The target is sporulation protein YabP from Lachnospiraceae: MEEQRQRAKPHKVMLDKRAHAMISGVQEVVSFDEKEVILETEQGTLTIKGEDLKVSRLTVEQGEVDIGGRMDSFVYSESRGRKAQGESFLGRLFK

The starting antibody Fv, numbered sequentially along each chain: VH: EVQLQQSGAELVRPGASVKLSCTTSGFPIKKYNIHWVKQRPEQGLEWIGRLITRIDEAKYDPKFQGKATITVDTSSNTAYLHLSSLTSEDTAVYYCDGFRFLGMVDYWGPGTSVTVSS VL: DIVMTQSPSSLTVTTGEKVTMTCKSSQSLDNSFEGIDLLTWYQQKPGQSPKLLIYWASRRASGVPDRFTGSGSGTDFTLSISGVQAEDLAVYYCQNYLGSPWTFGAGTKLELK

Here is the predicted structure of the unmutated complex.
């Protein structure tokens, strides 16, 4: 029985015409403005860059966010500590 | 209880630099975004910039580009405002404001007075 | 840049009166999610740090008395205080939260007779 651990919504992004994104598995809206939306997800911190970005729907209890505008990039990072650790490891071992 | 603590008053000469600090207690600073706000004597509030502490990203009002630099040290729960090439126009109280967008909770520090005088 | 214009610059009233002040933005603050306008109101009492009163144009922050009411949408916003009390002596600022820079209005000073 995996019931309790599967109550969290899986993280998914559906992007239509680079103009509308429907995003699930969102734990927090960290920040947004017309050029940048930052979300905390179960898969890490998602940074979305673009133009004229607007959050068109936010369902806090279900962890769903819809974003409109022109979307240029979707970039995931780990928590700051994990990202710094990972970068340091790779940078030192293979350079 | 969430509280922001700010460094003490500064009396500095024109042309110098100053680095102001804002420390959270009760919560990790990375749980909050940080605004920095300037208030000159007898004047209103001016937004300097904000820091997204989780990804260490700052954005500034164009008026403060080159004047202000906002940084964070999450291990010490401290955000910093560095002001360079100080003039009399920089004499003000500088506030940090910790906020979270969802739920719109914010906490203001007590402010740091900076006086630029020869 | 979004310009925030507050009016009037000051008000003098007696306790118990209703006070209304306005904030106008140079462009719409409607972010379109659930009819939310990204405007905040702050109160700054003499000698104190600012305090959040109203967010998303109309939502009272925790601990803010019911006599404070935010309203408006798009470019035109209003802060009303029903039954002003002596403790309401302050400067009230609006701030755009839609786009960088997150500019403040010049403030409305509330004075009591």

All structures and binding effects here are computed predictions, not experimental measurements.

## Trial 1: CDR-H2 and CDR-L3

How does heavy-chain p.Lys59Leu with light-chain p.Gly99Trp stack up on predicted binding against the reference, the best design so far?

Prediction: Roughly level, so the starting design remains the reference. Heavy-chain Leu59 gives up the lysine's salt bridges to target Asp33 and Glu36. Light-chain Trp99 rests against target Glu34 and Lys54, where glycine offered little. The gain and loss may cancel.

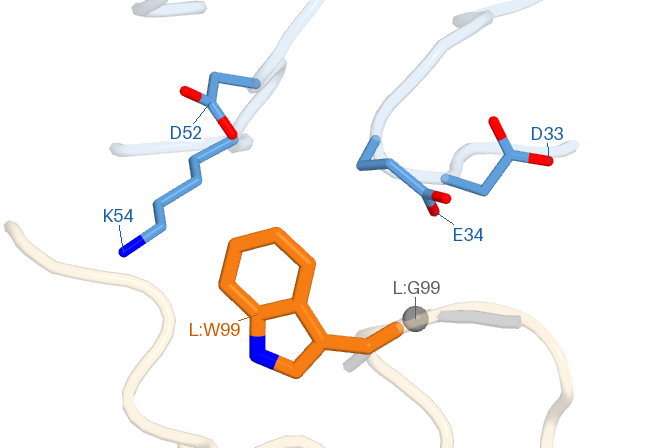
Light-chain p.Gly99Trp, with the old residue in gray, the new in orange, and target Asp33, Glu34, Asp52 and Lys54 in blue. These views use one predicted model apiece and draw its polar contacts as dashes; the description keeps to bonds found in a majority of the models.

## Trial 2: CDR-L3

If we make light-chain p.Ser100Asp, do we lose predicted affinity?

Prediction: Yes, it falls, and the swap is dropped. The serine grazes target Glu34, so an aspartate might be repelled by that acid and neighbouring target Asp33. This is tentative because the variant cannot be placed reliably on the target.

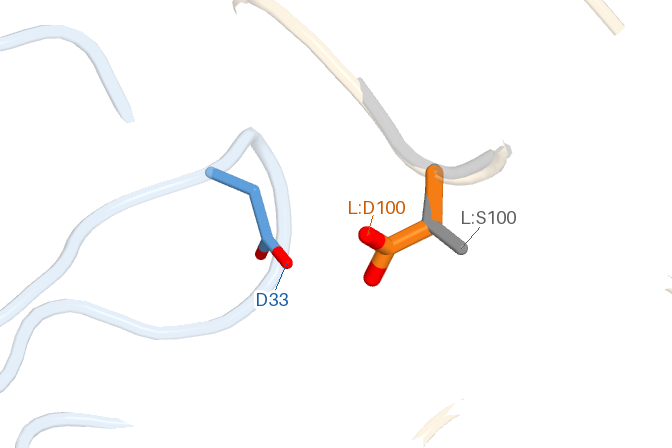
Light-chain p.Ser100Asp, overlaid on the earlier design's pose, with target Asp33.

## Trial 3: CDR-H3 and CDR-L1

Does modelled binding rise after heavy-chain p.Phe101Thr and light-chain p.Phe33Met?

Prediction: No, it stays flat, and the reference stands. Heavy-chain Thr101 loses the ring's packing against target Val29 and Phe32. Light-chain Met33 keeps contact with target Ser56 but loses target Arg57 and a backbone hydrogen bond to target Val55. Heavy-chain Leu102 now reaches target Phe32, which may compensate.

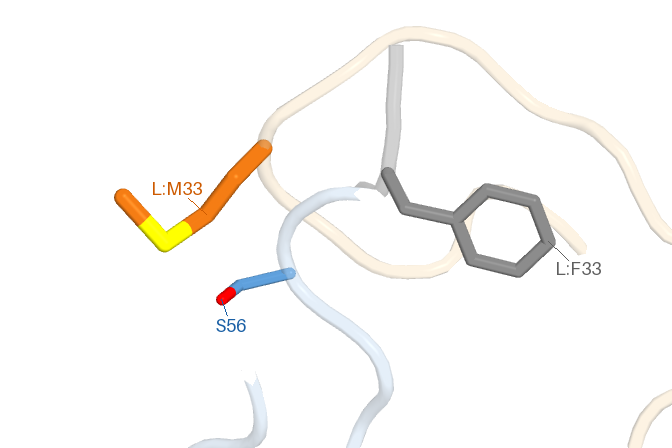
Light-chain p.Phe33Met beside target Ser56, with the old binder overlaid on the new pose.

## Trial 4: CDR-H2 and CDR-H3

What is the expected binding consequence of heavy-chain p.Ile52Phe and p.Leu102Glu?

Prediction: Decline. Neither swap is kept. In the reference, heavy-chain Ile52 lies against target Ser31 and Ile38, and heavy-chain Leu102 against target Leu58 and Val60. The ring could crowd the first site, or the charge could suit the greasy second site poorly, but the variant's pose is too uncertain to tell.

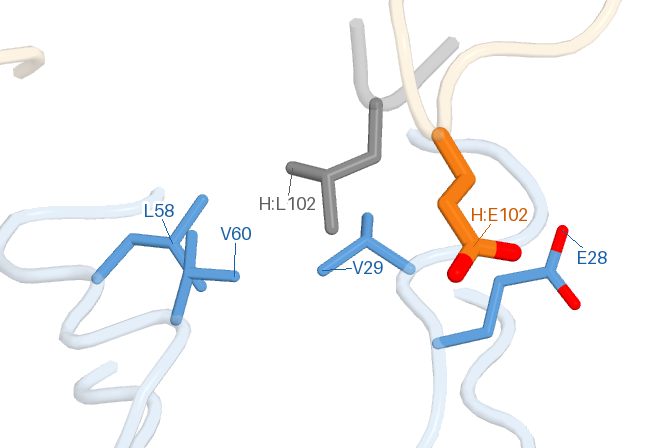
Heavy-chain p.Leu102Glu, overlaid on the earlier design's pose, with target Glu28, Val29, Leu58 and Val60.

## Trial 5: CDR-L3

How does light-chain p.Ser100Thr compare with the reference on computed binding?

Prediction: Roughly level, so serine stays. A faint contact with target Glu34 gives way to one with target Asp33. Together with the aspartate result, this suggests that a small neutral residue suits this acidic neighbourhood better than another acid.

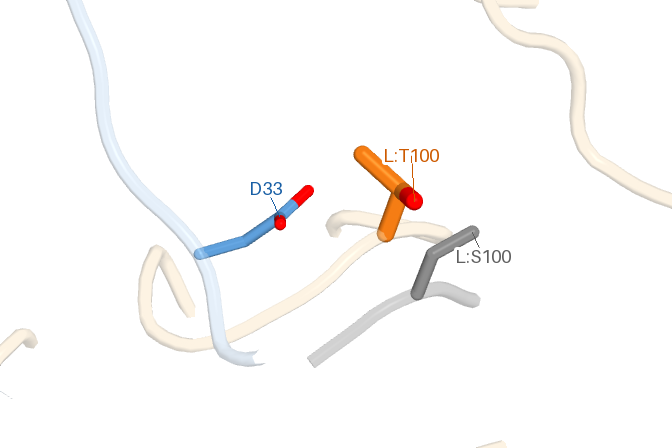
Light-chain p.Ser100Thr beside target Asp33.

## Trial 6: CDR-H2

If we make heavy-chain p.Arg54Ile, do we lose modelled affinity?

Prediction: No, it is kept, and the reference is unchanged. Salt bridges to target Glu28 and Glu40 give way to packing against target Val30 and Glu40. The pose shifts, and heavy-chain Lys31 and Arg100 pair with target Glu40, perhaps standing in for the missing charge.

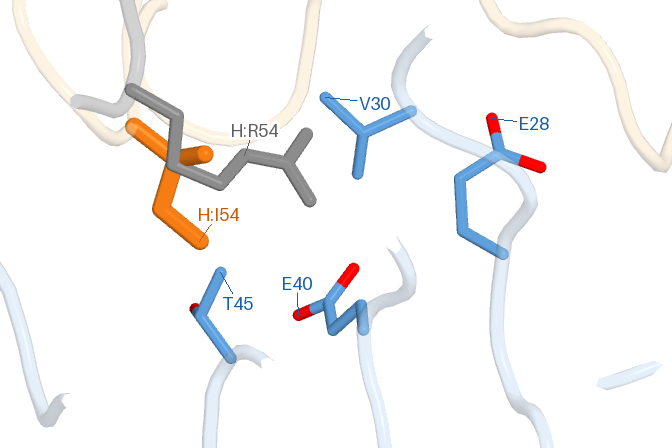
Heavy-chain p.Arg54Ile with target Glu28, Val30, Glu40 and Thr45.

## Trial 7: CDR-H3 and CDR-L3

Does predicted binding rise after heavy-chain p.Gly103Phe and light-chain p.Pro101Ile?

Prediction: Yes, it rises, and both swaps enter the reference. Neither old residue touches the target steadily. Heavy-chain Phe103 only brushes target Glu28, and light-chain Ile101 makes no lasting contact. Elsewhere, light-chain Phe33 trades target Ser56 for the more hydrophobic Leu58. These contacts explain little, though replacing glycine and proline could reshape the loops.

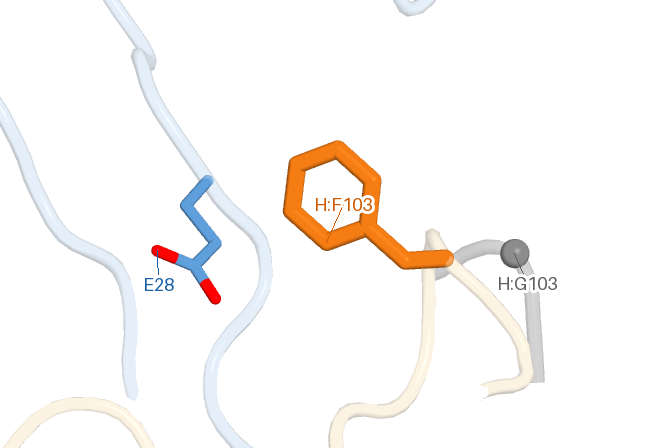
Heavy-chain p.Gly103Phe beside target Glu28.

## Trial 8: CDR-H2 and CDR-L1

What verdict describes the computed binding effect of heavy-chain p.Arg54Gly with light-chain p.Phe33Leu?

Prediction: Decline. Both swaps are set aside. Heavy-chain Gly54 forfeits the salt bridges to target Glu28 and Glu40 and, unlike isoleucine, offers no packing in return. Light-chain Leu33 holds target Val55, adding a backbone hydrogen bond, but loses target Arg57 and Leu58. The pose also shifts, and either swap could be responsible.

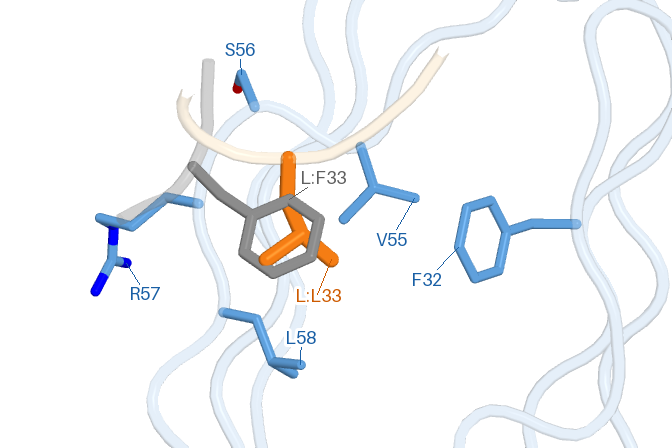
Light-chain p.Phe33Leu with target Phe32, Val55, Ser56, Arg57 and Leu58.

## Trial 9: CDR-H1 and CDR-L1

How does heavy-chain p.Lys30Arg with light-chain p.Ser32Phe stack up against the reference on modelled binding?

Prediction: Ahead of it, and both swaps carry forward. Light-chain Ser32 only skims the target. In a shifted pose, its replacement settles against target Phe32, Asp33, Leu53, Lys54 and Val55. Both it and light-chain Glu34 form backbone hydrogen bonds with target Val55.

Heavy-chain position 30, previously without steady contact, now puts a positive charge near target Lys83. The ring's fit against a partly hydrophobic surface seems the likelier benefit, but neither swap is tested alone.

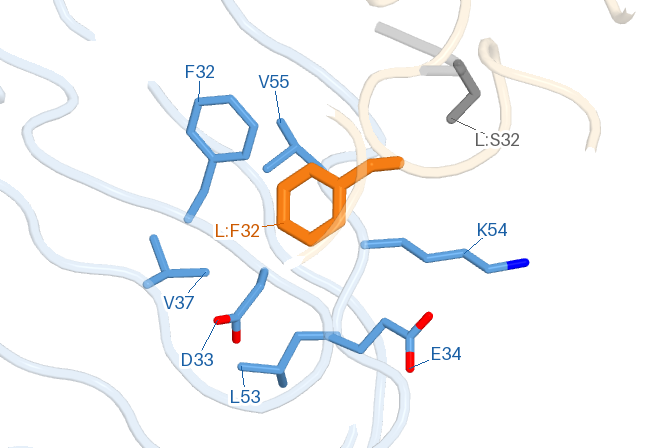
Light-chain p.Ser32Phe with target Phe32, Asp33, Val37, Leu53, Lys54 and Val55, the old binder overlaid on the new pose.

## Trial 10: CDR-H1

If we make heavy-chain p.Lys31Asp, do we lose predicted affinity?

Prediction: No, we gain it, and this becomes the reference. Neither residue contacts the target steadily, so the effect appears indirect. As the pose shifts, heavy-chain Arg100 hydrogen-bonds to the backbone of target Gln27 and leans on target Glu28, which also gains a backbone hydrogen bond from heavy-chain Phe101. These gains may outweigh lost packing against target Ser31 and Ile38.

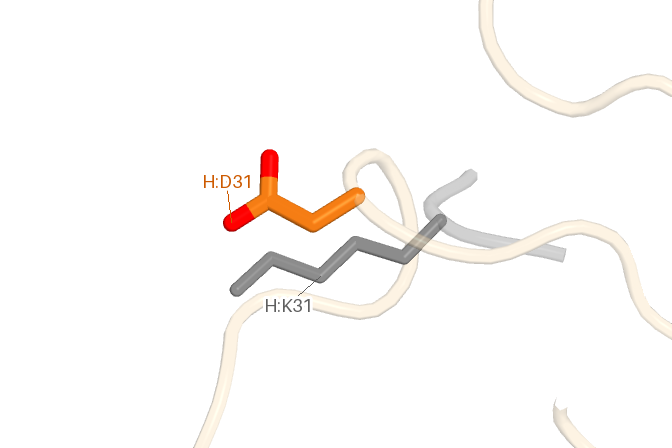
Heavy-chain p.Lys31Asp, with no target residue near enough to draw.

## Trial 11: CDR-H2 and CDR-L3

Does computed binding rise after heavy-chain p.Arg54Ser and light-chain p.Leu98Tyr?

Prediction: No, it stays flat, and neither swap is adopted. Heavy-chain Ser54 replaces the salt bridge to target Glu40 with a hydrogen bond and pairs its backbone with that of target Arg80. Light-chain Tyr98 exchanges leucine's slight touch on target Phe32 for packing and a hydrogen bond with target Glu34.

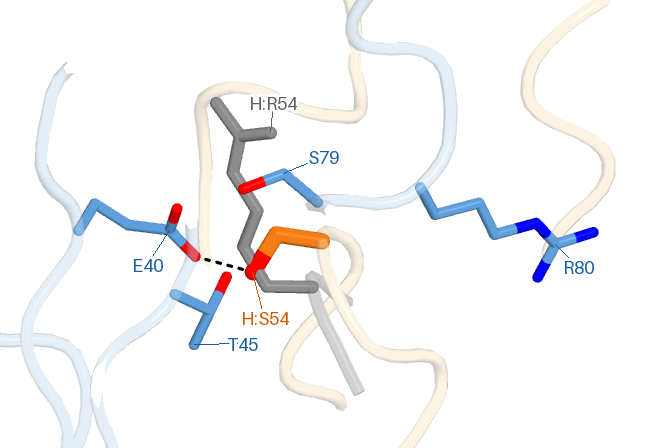
Heavy-chain p.Arg54Ser with target Glu40, Thr45, Ser79 and Arg80.

## Trial 12: CDR-H3 and CDR-L3

What is the expected binding consequence of heavy-chain p.Phe101Arg with light-chain p.Tyr97Phe?

Prediction: Decline, and a large one. The reference stands. Heavy-chain Arg101 keeps the backbone hydrogen bond to target Glu28 but loses target Val29 and Phe32. The pose shifts, and heavy-chain Arg100 and Leu102 lose hydrogen bonds. Light-chain position 97 grazes target Phe32 with either ring.

Since threonine was tolerated at heavy-chain 101, charge on a hydrophobic patch is a likelier problem than loss of the ring alone. The missing tyrosine hydroxyl may also matter.

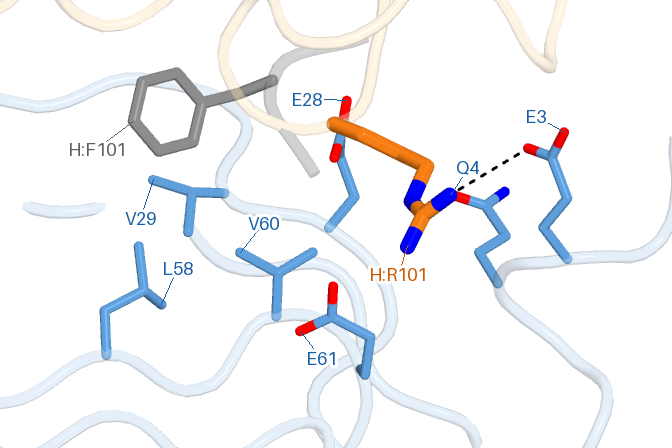
Heavy-chain p.Phe101Arg with target residues including Glu28, Val29, Leu58 and Val60.

## Trial 13: CDR-L3

How does light-chain p.Leu98Tyr alone compare with the reference on predicted binding?

Prediction: Roughly level, so leucine stays. Tyrosine again trades a glancing contact with target Phe32 for packing and a hydrogen bond with target Glu34. That bond may only repay the cost of displacing water from the acid.

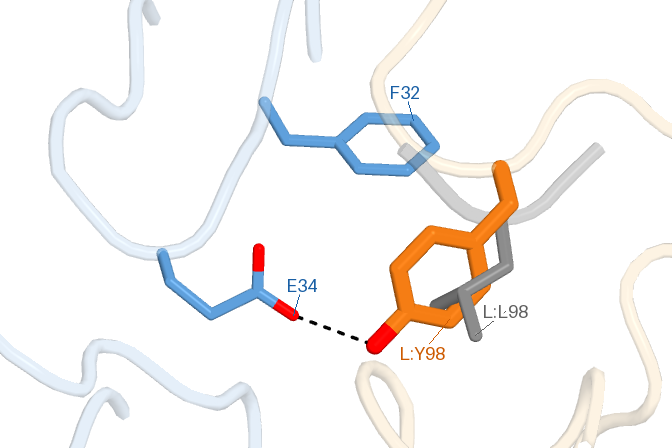
Light-chain p.Leu98Tyr with target Phe32 and Glu34.

## Trial 14: CDR-L1

If we make light-chain p.Leu38Met, do we lose computed affinity?

Prediction: Yes, it falls, and the swap is dropped. Leucine sits against target Phe32, whereas methionine hardly reaches it. Both are hydrophobic, so the branched, less flexible shape of leucine probably fits this ring better.

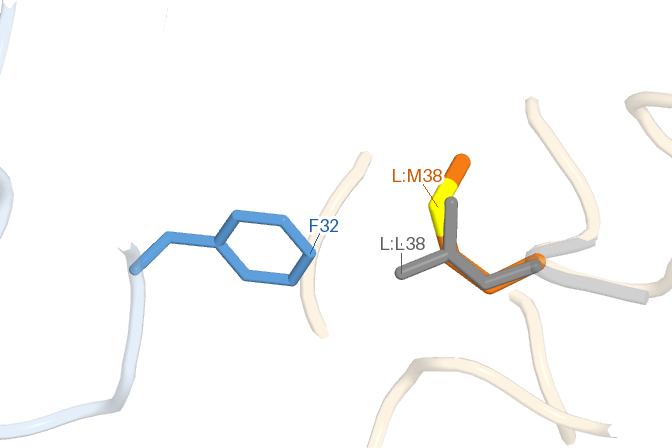
Light-chain p.Leu38Met beside target Phe32.

## Trial 15: CDR-H2 and CDR-L1

Does modelled binding rise after heavy-chain p.Ile52Leu and light-chain p.Asn31Gln?

Prediction: Yes, it rises, and both swaps join the reference. Heavy-chain Ile52 by now only brushes target Val30 and Ser31, while leucine, branching farther from the backbone, nestles against both. Light-chain Gln31 keeps a faint contact with target Lys54 and adds another with target Glu34. Closer packing is a plausible cause, though the swaps are not separated.

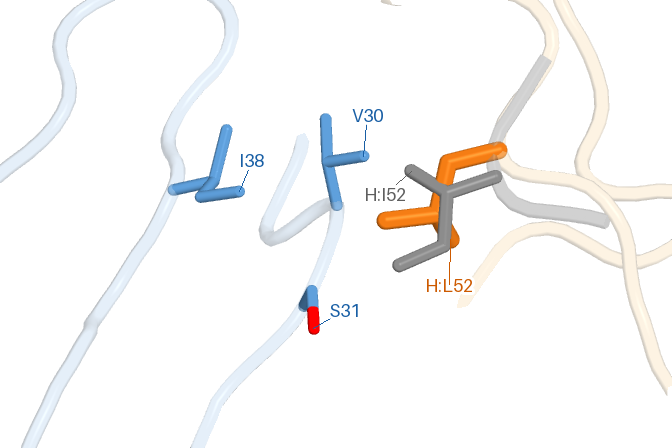
Heavy-chain p.Ile52Leu with target Val30, Ser31 and Ile38.

## Trial 16: CDR-H3

What verdict describes the predicted binding effect of heavy-chain p.Leu102Met?

Prediction: None. Leucine stays. Methionine preserves the packing and backbone hydrogen bond with target Glu28 while exchanging target Leu58 for Val29 and Val60. One set of hydrophobic contacts appears to substitute for another.

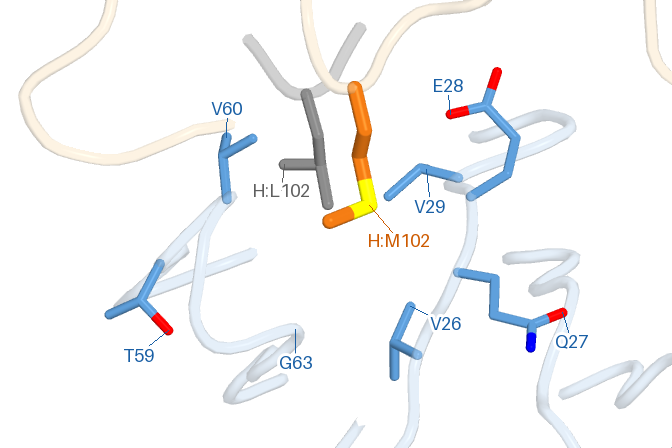
Heavy-chain p.Leu102Met with target residues including Glu28, Val29 and Val60.

## Trial 17: CDR-L1 and CDR-L3

How do light-chain p.Phe33Tyr and p.Tyr97Asn together stack up against the reference on modelled binding?

Prediction: Far behind it, so neither is kept. Light-chain Tyr33 retains target Val55 but loses target Phe32 and Leu58, and light-chain Asn97 loses the tyrosine's slight touch on target Phe32. The pose shifts, and heavy-chain Arg100 trades its bonds to target Gln27 and Glu40 for a salt bridge with target Glu28. The added hydroxyl may suit the hydrophobic patch poorly, or light-chain Tyr97 may support the binding loops.

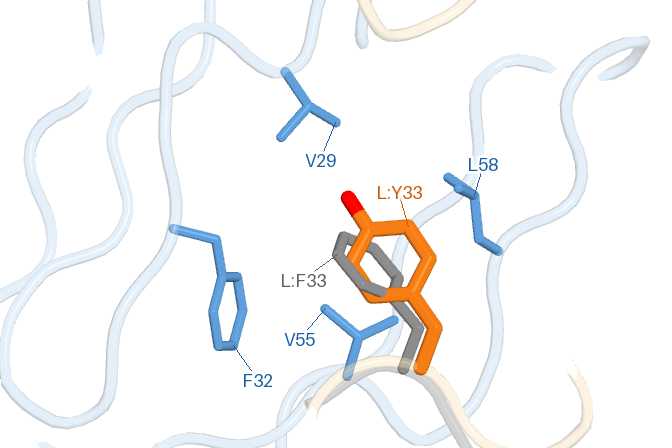
Light-chain p.Phe33Tyr with target Val29, Phe32, Val55 and Leu58.

## Trial 18: CDR-H1

If we make heavy-chain p.Arg30Phe and p.Asn33Val, do we lose predicted affinity?

Prediction: No, it is kept, and the reference is unchanged. Heavy-chain Phe30 meets target Gly81, where arginine had no steady partner. Heavy-chain Val33 cannot make asparagine's hydrogen bond to the backbone of target Val30. New hydrogen bonds, from heavy-chain Arg50 to target Ser31 and from heavy-chain Arg54 to target Arg80, may offset that loss.

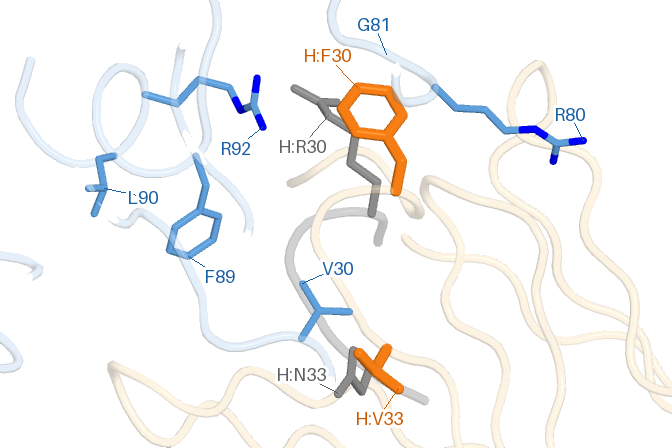
Heavy-chain p.Arg30Phe and p.Asn33Val with target residues including Val30, Arg80 and Gly81.

## The resulting design

The best design overall is the reference from trial 15: VH: EVQLQQSGAELVRPGASVKLSCTTSGFPIRDYNIHWVKQRPEQGLEWIGRLLTRIDEAKYDPKFQGKATITVDTSSNTAYLHLSSLTSEDTAVYYCDGFRFLFMVDYWGPGTSVTVSS VL: DIVMTQSPSSLTVTTGEKVTMTCKSSQSLDQFFEGIDLLTWYQQKPGQSPKLLIYWASRRASGVPDRFTGSGSGTDFTLSISGVQAEDLAVYYCQNYLGSIWTFGAGTKLELK

It carries heavy-chain p.Lys30Arg, p.Lys31Asp, p.Ile52Leu and p.Gly103Phe, with light-chain p.Asn31Gln, p.Ser32Phe and p.Pro101Ile. It is predicted to bind far better than the starting design, and its interface is modelled with confidence.

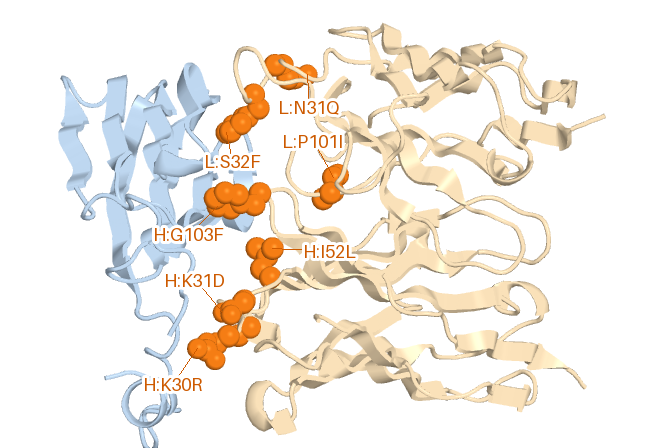
The final complex, with the target in pale blue, the binder in pale orange and side chains that differ from the start as orange spheres.

## What this target wants

The predictions favor hydrophobic cover over target Val29, Phe32, Val55, Leu58 and Val60. Light-chain Phe32, Phe33, Ile36, Leu38 and Trp56 supply it, along with heavy-chain Phe101, Leu102 and Phe103. Shape appears to matter: methionine serves at heavy-chain 102, but leucine is preferred at light-chain 38. Leucine also fits at heavy-chain 52, against target Val30 and Ser31.

The favored pose adds backbone hydrogen bonds from light-chain Phe32 and Glu34 to target Val55, and from heavy-chain Phe101 and Leu102 to target Glu28. Heavy-chain Arg54 and Arg100 pair with target Glu40, although position 54 also tolerates isoleucine or serine, each of which keeps contact with that acid.

The predictions disfavor aspartate at light-chain 100. On the less certain evidence of paired swaps, they also argue against charge at heavy-chain 101 or 102, phenylalanine at heavy-chain 52, glycine at heavy-chain 54, and leucine or tyrosine at light-chain 33. They favor leaving light-chain Tyr97 alone as well: it scarcely meets the target, yet both large declines include its replacement.